Mutations in a minibinder against an FHA domain-containing protein

The target was an FHA domain-containing protein from Actinomycetota.

Target sequence, possibly a single domain of the protein: MKRRADELTTVLHLESKQSRGLATGALEEYISTLAEPDRKVVREIESGNGEKAMILIYRGTNKGGRFLITEEETNIGRSPSSAIFLDDVTVSRLHATIERDGAGFLLRDSVSLNGTYLNNRSVTKEHLQSGDEIQIGRFHLLFVSGQQVKREN

Starting binder sequence: GKSLEQLKRELGEAGAKLAAKVRALLEAGGEDEDFDEDDPDYVRFKELMRQVRLRADPAEKEAIRGPAQADHESWLEYILYVAEFAYNSFLQ

The two are predicted to dock like this:
């Protein structure tokens, strides 16, 4: 791997072909640790039509936390009233939201102190894809959804 | 629009101002719930942090991400830590 020019060329080519629609290694790795009933629930959402989604805490304290996304707007924060309640000083009281819209699920940073990261990039707002990794404070989250029925042009 | 260097200077200045405010609150015996998260200095500090995060080079982005890893017991002490971090990084 590290010894070949062909491998470097292959790496550059693969980077140009990346798809955000595929589950990441982190999601597949996490799913493999779940007991069968829980794995079935996550796989059912993943294979669905995009009407359901879930947030999973996959690293650190609170690992195993699961949140079904059922509302038009889902608040994430340190406020006890948050639908996704992350009780840590590194999380702003009102940190981020996930909004349902015609294109799917929109992640929006609510001008948090530490920012919201999507796949290691700081974002203000961006639509989520199944397998996306979200960092809010020191919490590491996975987003799981089915494929939306797409309007063809 | 403002250059990245201007934004970083303003962030350091906003950090110093916010730090002084939080320090005064702590010295007066204030607790976490006494901090007004709608305070204009705090709001401005957060907005400047957001803008720098979006435009900084990769090394600077990683440095700014550092405070999210800190372990503190109090929200007030955490805000002070982050504000002083910005001041020390961009103005000191």
């Amino acid at each position: 791997m590290k010894r070949r020019a062909d491998e470097l060329t292959t790496v550059l080519h693969l980077e140009s072909k990346q798809s955000r629609g595929l589950a990441t290694g982190a999601l597949e790795e996490y799913i493999s640790t779940l007991a069968e009933p829980d794995r079935k629930v996550v796989r059912e959402i993943e294979s669905g039509n995009g009407e359901k989604a879930m947030i999973l805490i996959y690293r650190g304290t609170n690992k195993g936390g699961r949140f079904l996304i059922t509302e038009e707007e889902t608040n994430i924060g340190r406020s006890p009233s948050s639908a996704i309640f992350l009780d840590d000083v590194t999380v702003s009281r009102l940190h981020a939201t996930i909004e349902r819209d015609g294109a799917g699920f929109l992640l929006r940073d609510s001008v948090s102190l530490n920012g919201t990261y999507l796949n290691n990039r700081s974002v203000t707002k961006e639509h989520l894809q199944s397998g996306d990794e979200i960092q809010i404070g020191r919490f590491h989250l996975l987003f799981v959804s089915g494929q939306q029925v797409k309007r063809e042009n | 629009g403002k250059s990245l260097e201007q934004l970083k200077r303003e962030l350091g200045e906003a950090g110093a101002k916010l730090a002084a405010k939080v320090r005064a609150l702590l010295e007066a015996g204030g607790e976490d719930e006494d901090f007004d998260e709608d305070d204009p200095d705090y709001v401005r500090f957060k907005e400047l942090m957001r803008q720098v995060r979006l435009r900084a080079d990769p090394a600077e982005k990683e440095a700014i991400r550092g405070p999210a890893q800190a372990d503190h017991e109090s929200w007030l002490e955490y805000i002070l830590y982050v504000a002083e971090f910005a001041y020390n990084s961009f103005l000191q």

All structures and binding outcomes described here were predicted by computation, and none was measured.

1. The first mutant carried E37Q. In the starting design, which served as the initial baseline, binder loop residue E37 formed salt bridges with target R78 and R93 and rested against R93. The mutant's predicted affinity for the target was far lower than the baseline's. No reliable bound structure emerged, and the mutation was dropped. Glutamine has nearly the shape of glutamate but no charge, so the loss probably reflected weaker attraction to the arginines.

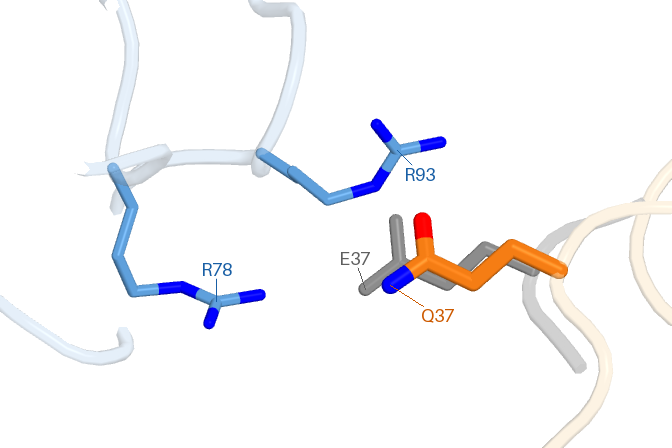
E37Q laid onto the baseline's pose, with the old side chain in gray, the new one in orange and target R78 and R93 in blue. The close-ups each come from a single predicted structure, whose polar contacts are dashed; only those that persist from model to model count as bonds in the text.

2. E37Q+R65T combined the same loop mutation with one in helix 3, where binder R65 lay against target Y117 and hydrogen-bonded to N120 and Q135. The pair left the design a much weaker binder in prediction and was discarded. The complex could not be modelled with confidence. Because E37Q alone had done similar damage, little could be learned about threonine at position 65.

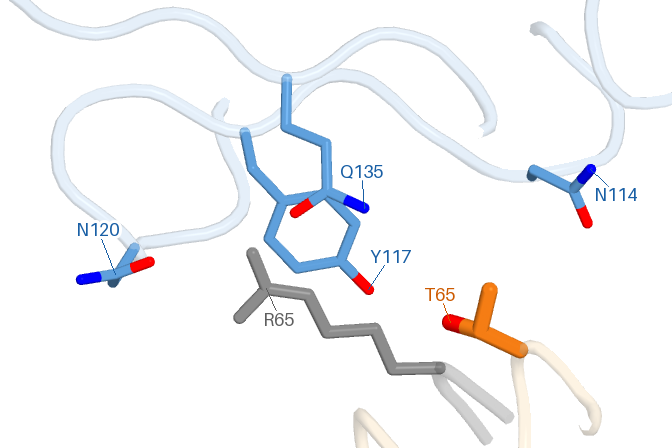
R65T laid onto the baseline's pose, with target N114, Y117, N120 and Q135.

3. E37P put proline in place of the binder glutamate that paired with target R78 and R93. The computed verdict was greatly reduced binding, and the starting design remained the baseline. Again the binder had no dependable placement. Proline may have constrained the loop, but the simplest inference was that it shared glutamine's defect, the missing negative charge.

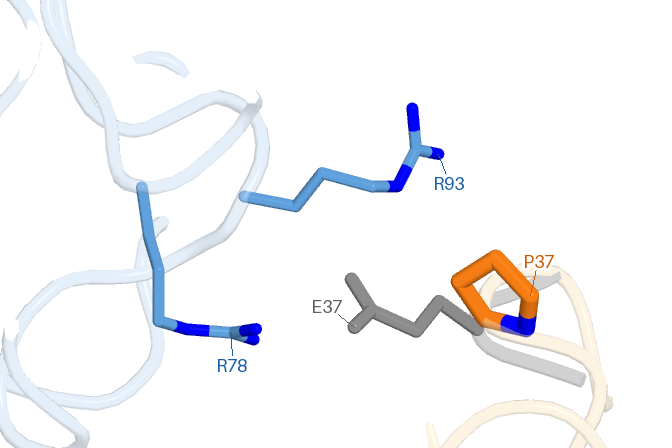
E37P laid onto the baseline's pose, beside target R78 and R93.

4. R65Q+Y78H altered two helices. Binder R65 contacted target Y117, N120 and Q135, while binder Y78, in helix 4, lay against target V89, T90 and L113 and hydrogen-bonded to N114. Predicted affinity was far higher, and this mutant became the baseline. Q65 kept the contact with Y117 and the bond to Q135 but lost the bond to N120. H78 retained V89, T90 and the N114 bond while giving up L113. The smaller side chains may have fitted more easily while still supplying polar groups, although neither mutation was tested alone.

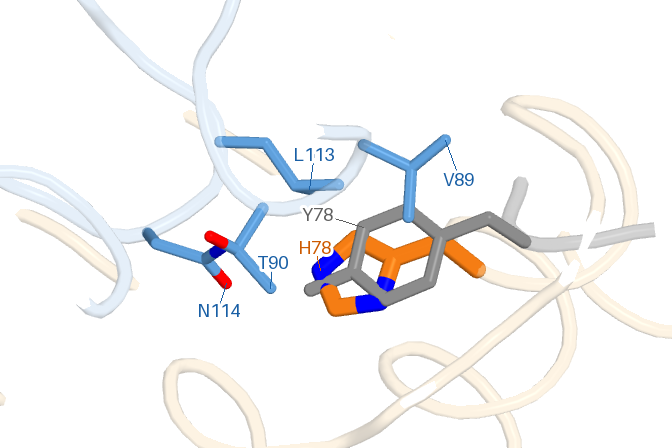
Y78H among target V89, T90, L113 and N114.

5. R53L replaced an arginine in binder helix 2 that hydrogen-bonded to the backbone of target L113 and N114 and pressed against N114 and G115. The mutation left a far weaker predicted binder and was not kept. No trustworthy arrangement of the complex was found. A leucine side chain cannot donate hydrogen bonds to backbone carbonyls, so an anchor on this target loop had probably been removed.

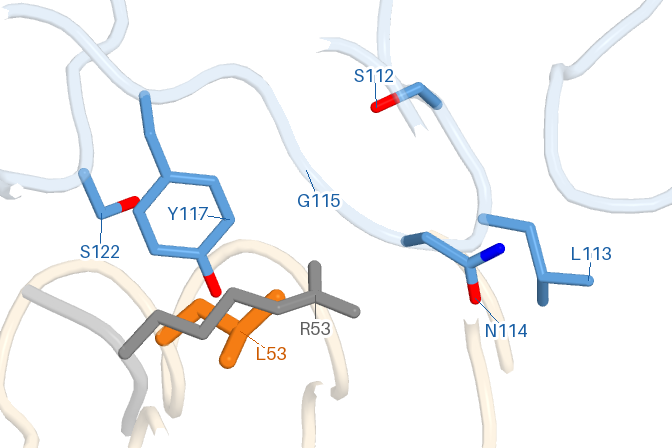
R53L with target S112, L113, N114, G115, Y117 and S122.

6. L54E introduced a charge at the next position in helix 2, where the binder's leucine leaned on target S122. The predicted verdict was reduced binding, so leucine stayed. E54 formed a hydrogen bond to target T124 in place of the S122 contact. That bond may have been too little to repay the lost packing and the cost of drawing a carboxylate partly out of water.

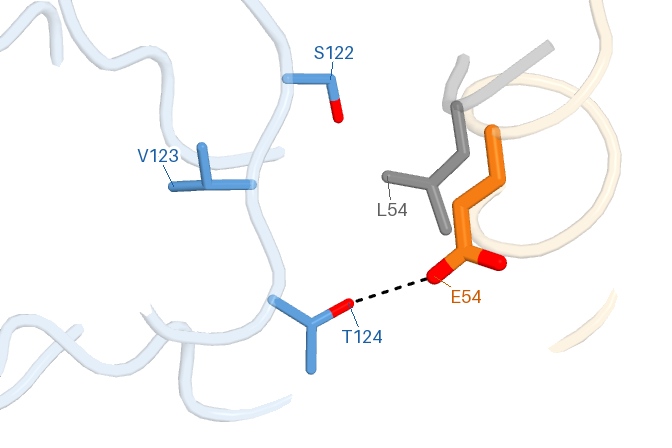
L54E beside target S122, V123 and T124.

7. D71E lengthened a binder loop residue that formed a salt bridge with target R138. The mutant's computed affinity was similar to that of the baseline, which was retained. E71 preserved the salt bridge and also lay against R138. The site appeared to accept either acidic side chain, with no evident benefit from the added contact.

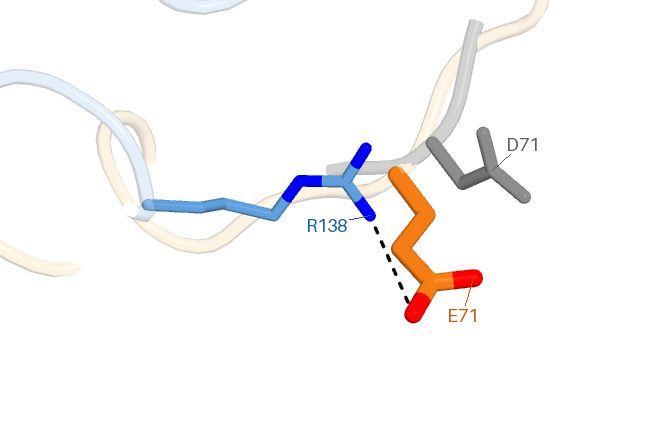
D71E beside target R138.

8. E62Q neutralized a residue in binder helix 3 that had no consistent contact with the target. It left the design a weaker binder in the model and was set aside. Q62 made no consistent contact either, so the contacts did not explain the result. Longer-range electrostatics or an effect within the binder remained possible.

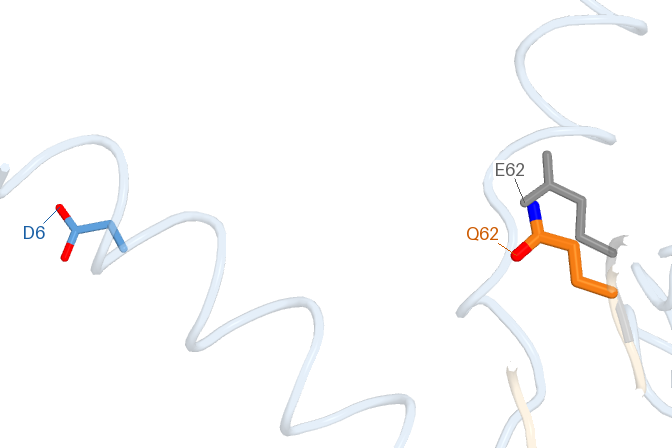
E62Q shown with target D6.

9. Y42F removed the hydroxyl from a tyrosine in binder helix 2 that only grazed target L113. The predicted verdict was improved binding, and the mutation joined R65Q+Y78H in the baseline. F42 still only grazed L113, and binder K46 lost its hydrogen bond to the backbone of target V111. These contacts did not account for the gain, though a less polar ring might have sat better within the binder.

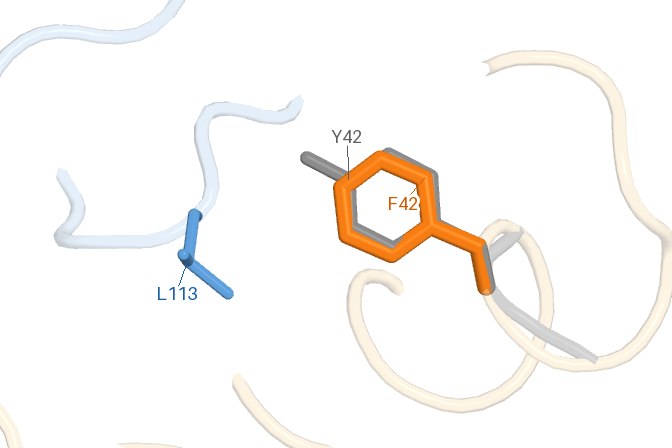
Y42F near target L113, with the previous binder laid onto the mutant's pose.

10. V82W enlarged a residue in binder helix 4 that rested on target L113. Predicted affinity was far lower than the baseline's, and valine was retained. W82 still met L113 and added a hydrogen bond to target N114, and the backbone of binder A70 gained one to target R138. Binder H78, however, lost contact with target V89. The bulky indole may have shifted a closely fitted surface at a cost the new bonds could not offset.

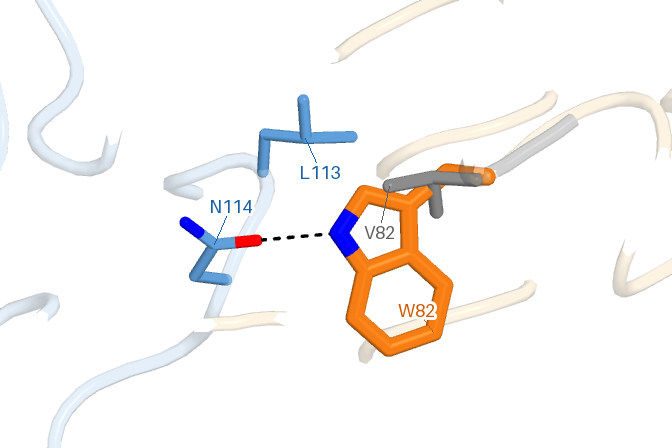
V82W with target L113 and N114, the previous binder laid onto the mutant's pose.

11. W75D+H78R exchanged two rings in helix 4 for charged side chains. Binder W75 covered target R78, V89, S92 and L113, and binder H78 touched target V89 and T90 and hydrogen-bonded to N114. The pair left a much weaker predicted binder and was rejected. The model gave no convincing bound structure. Charged groups were probably poor substitutes for rings over the nonpolar V89 and L113, but the loss could not be assigned to either mutation.

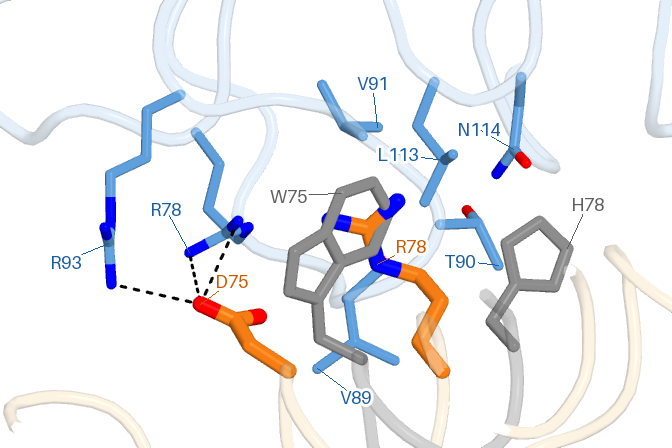
W75D+H78R with target R78, V89, T90, V91, R93, L113 and N114.

12. R50K+F85M changed binder R50 in helix 2, which hydrogen-bonded to target T124, and binder F85 in helix 4, which had no regular partner on the target. The computed verdict was essentially unchanged binding, and the baseline stood. K50 only brushed target V111 and T124, and M85 remained without a partner. Elsewhere, binder R53 gained a hydrogen bond to target Y117, and the backbones of binder A68 and A70 gained bonds to target R138. Either these compensated or the T124 bond had contributed little.

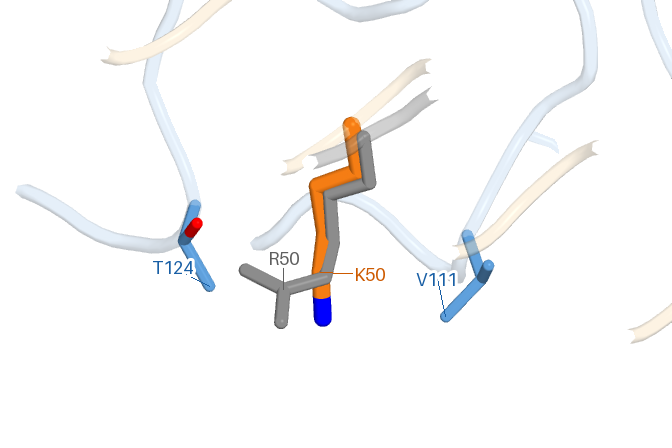
R50K near target V111 and T124.

13. P67L replaced a proline in binder helix 3 that made no lasting contact with the target. Predicted affinity was higher than the baseline's, and the mutation was carried forward. L67 touched target N114 only lightly. However, binder R53 now lay against target Y117, binder H78 lay against N114, and the backbone of binder A70 hydrogen-bonded to target R138. Leucine suits a helix better than proline does, so the benefit may have come from better seating of the surrounding interface.

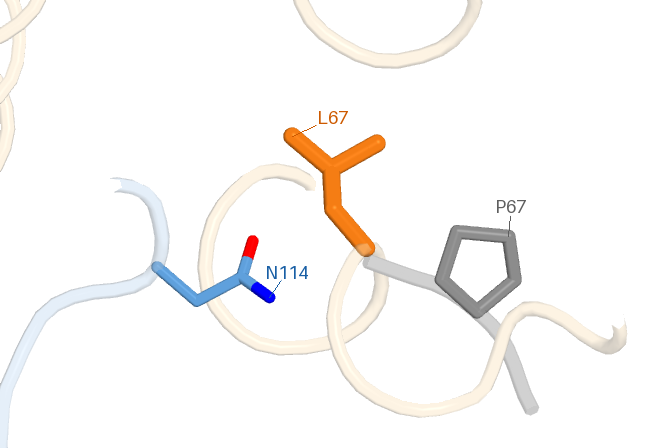
P67L near target N114.

14. S74I+I79F placed larger nonpolar groups at two marginal contacts. Binder S74, in a loop, skimmed target V89, and binder I79, in helix 4, skimmed target L113. The pair left an about equally good binder in prediction and was not adopted. I74 remained marginal, F79 settled against L113, and binder D71 regained a salt bridge to target R138 that the baseline by then lacked. Meanwhile binder W75 lost target S92 and L113, and binder H78 lost its packing against target N114. The gains and losses seemed to cancel.

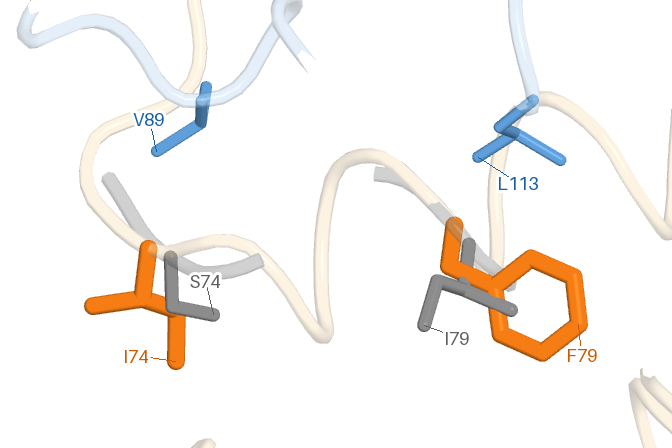
S74I+I79F with target V89 and L113.

15. S74D put a negative charge at the binder loop position where serine lightly touched target V89. The predicted verdict was about unchanged binding, and serine was kept. D74 made the same faint contact. Together with the isoleucine mutant, this suggested that position 74 was too peripheral for its chemistry to matter much.

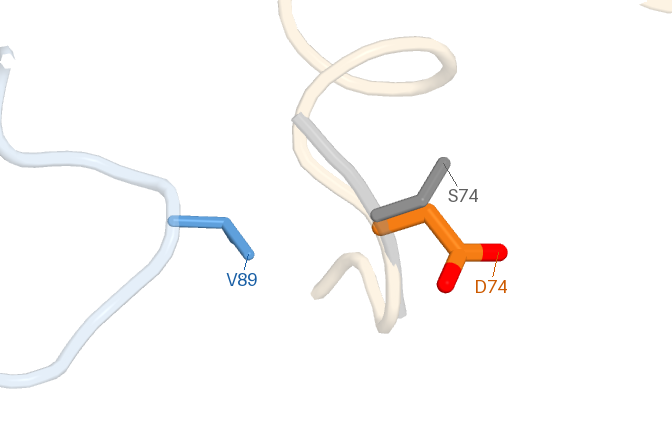
S74D near target V89.

The best design overall was mutant 13, which carried Y42F+R65Q+P67L+Y78H. It was predicted to bind far better than the starting design, and its interface was modelled with confidence.

Final binder sequence: GKSLEQLKRELGEAGAKLAAKVRALLEAGGEDEDFDEDDPDFVRFKELMRQVRLRADPAEKEAIQGLAQADHESWLEHILYVAEFAYNSFLQ

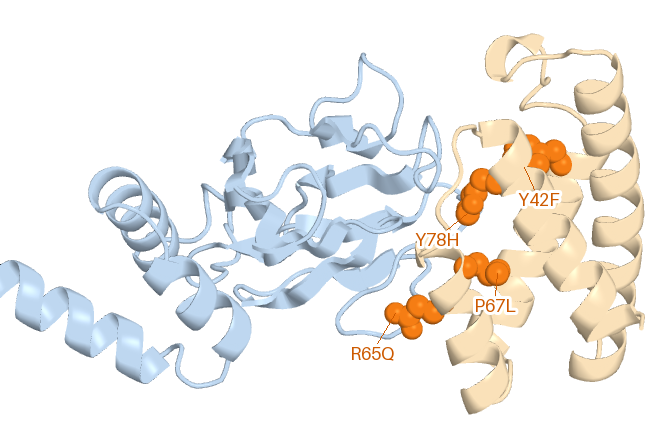
The final complex, with the target in pale blue, the binder in pale orange and the side chains that differ from the start as orange spheres.

The predictions favored a binder that covered the target's nonpolar loop residues and hydrogen-bonded to the polar groups beside them. Binder F45, K46, W75 and V82 gathered around target L113, while the rings of W75 and H78 covered target V89. Binder R53 bonded to the backbone of target L113 and N114, and H78 also bonded to N114. Further out, binder L54 met target S122, Q65 engaged target Y117 and Q135, and A68 and A70 lay along target G137 and R138. Glutamine at 65 and histidine at 78 were favored as a pair.

Glutamate was strongly preferred at binder position 37, near target R78 and R93, even though the final model showed it only resting against R93. Phenylalanine at 42, glutamate at 62 and leucine at 67 were favored despite little or no direct contact, and positions 50, 71, 74, 79 and 85 tolerated the mutations tried. The predictions argued against removing the charge at 37 or 62, replacing the arginine at 53 with leucine, placing an acid at 54, crowding 82 with tryptophan, or exchanging both rings at 75 and 78 for charged side chains.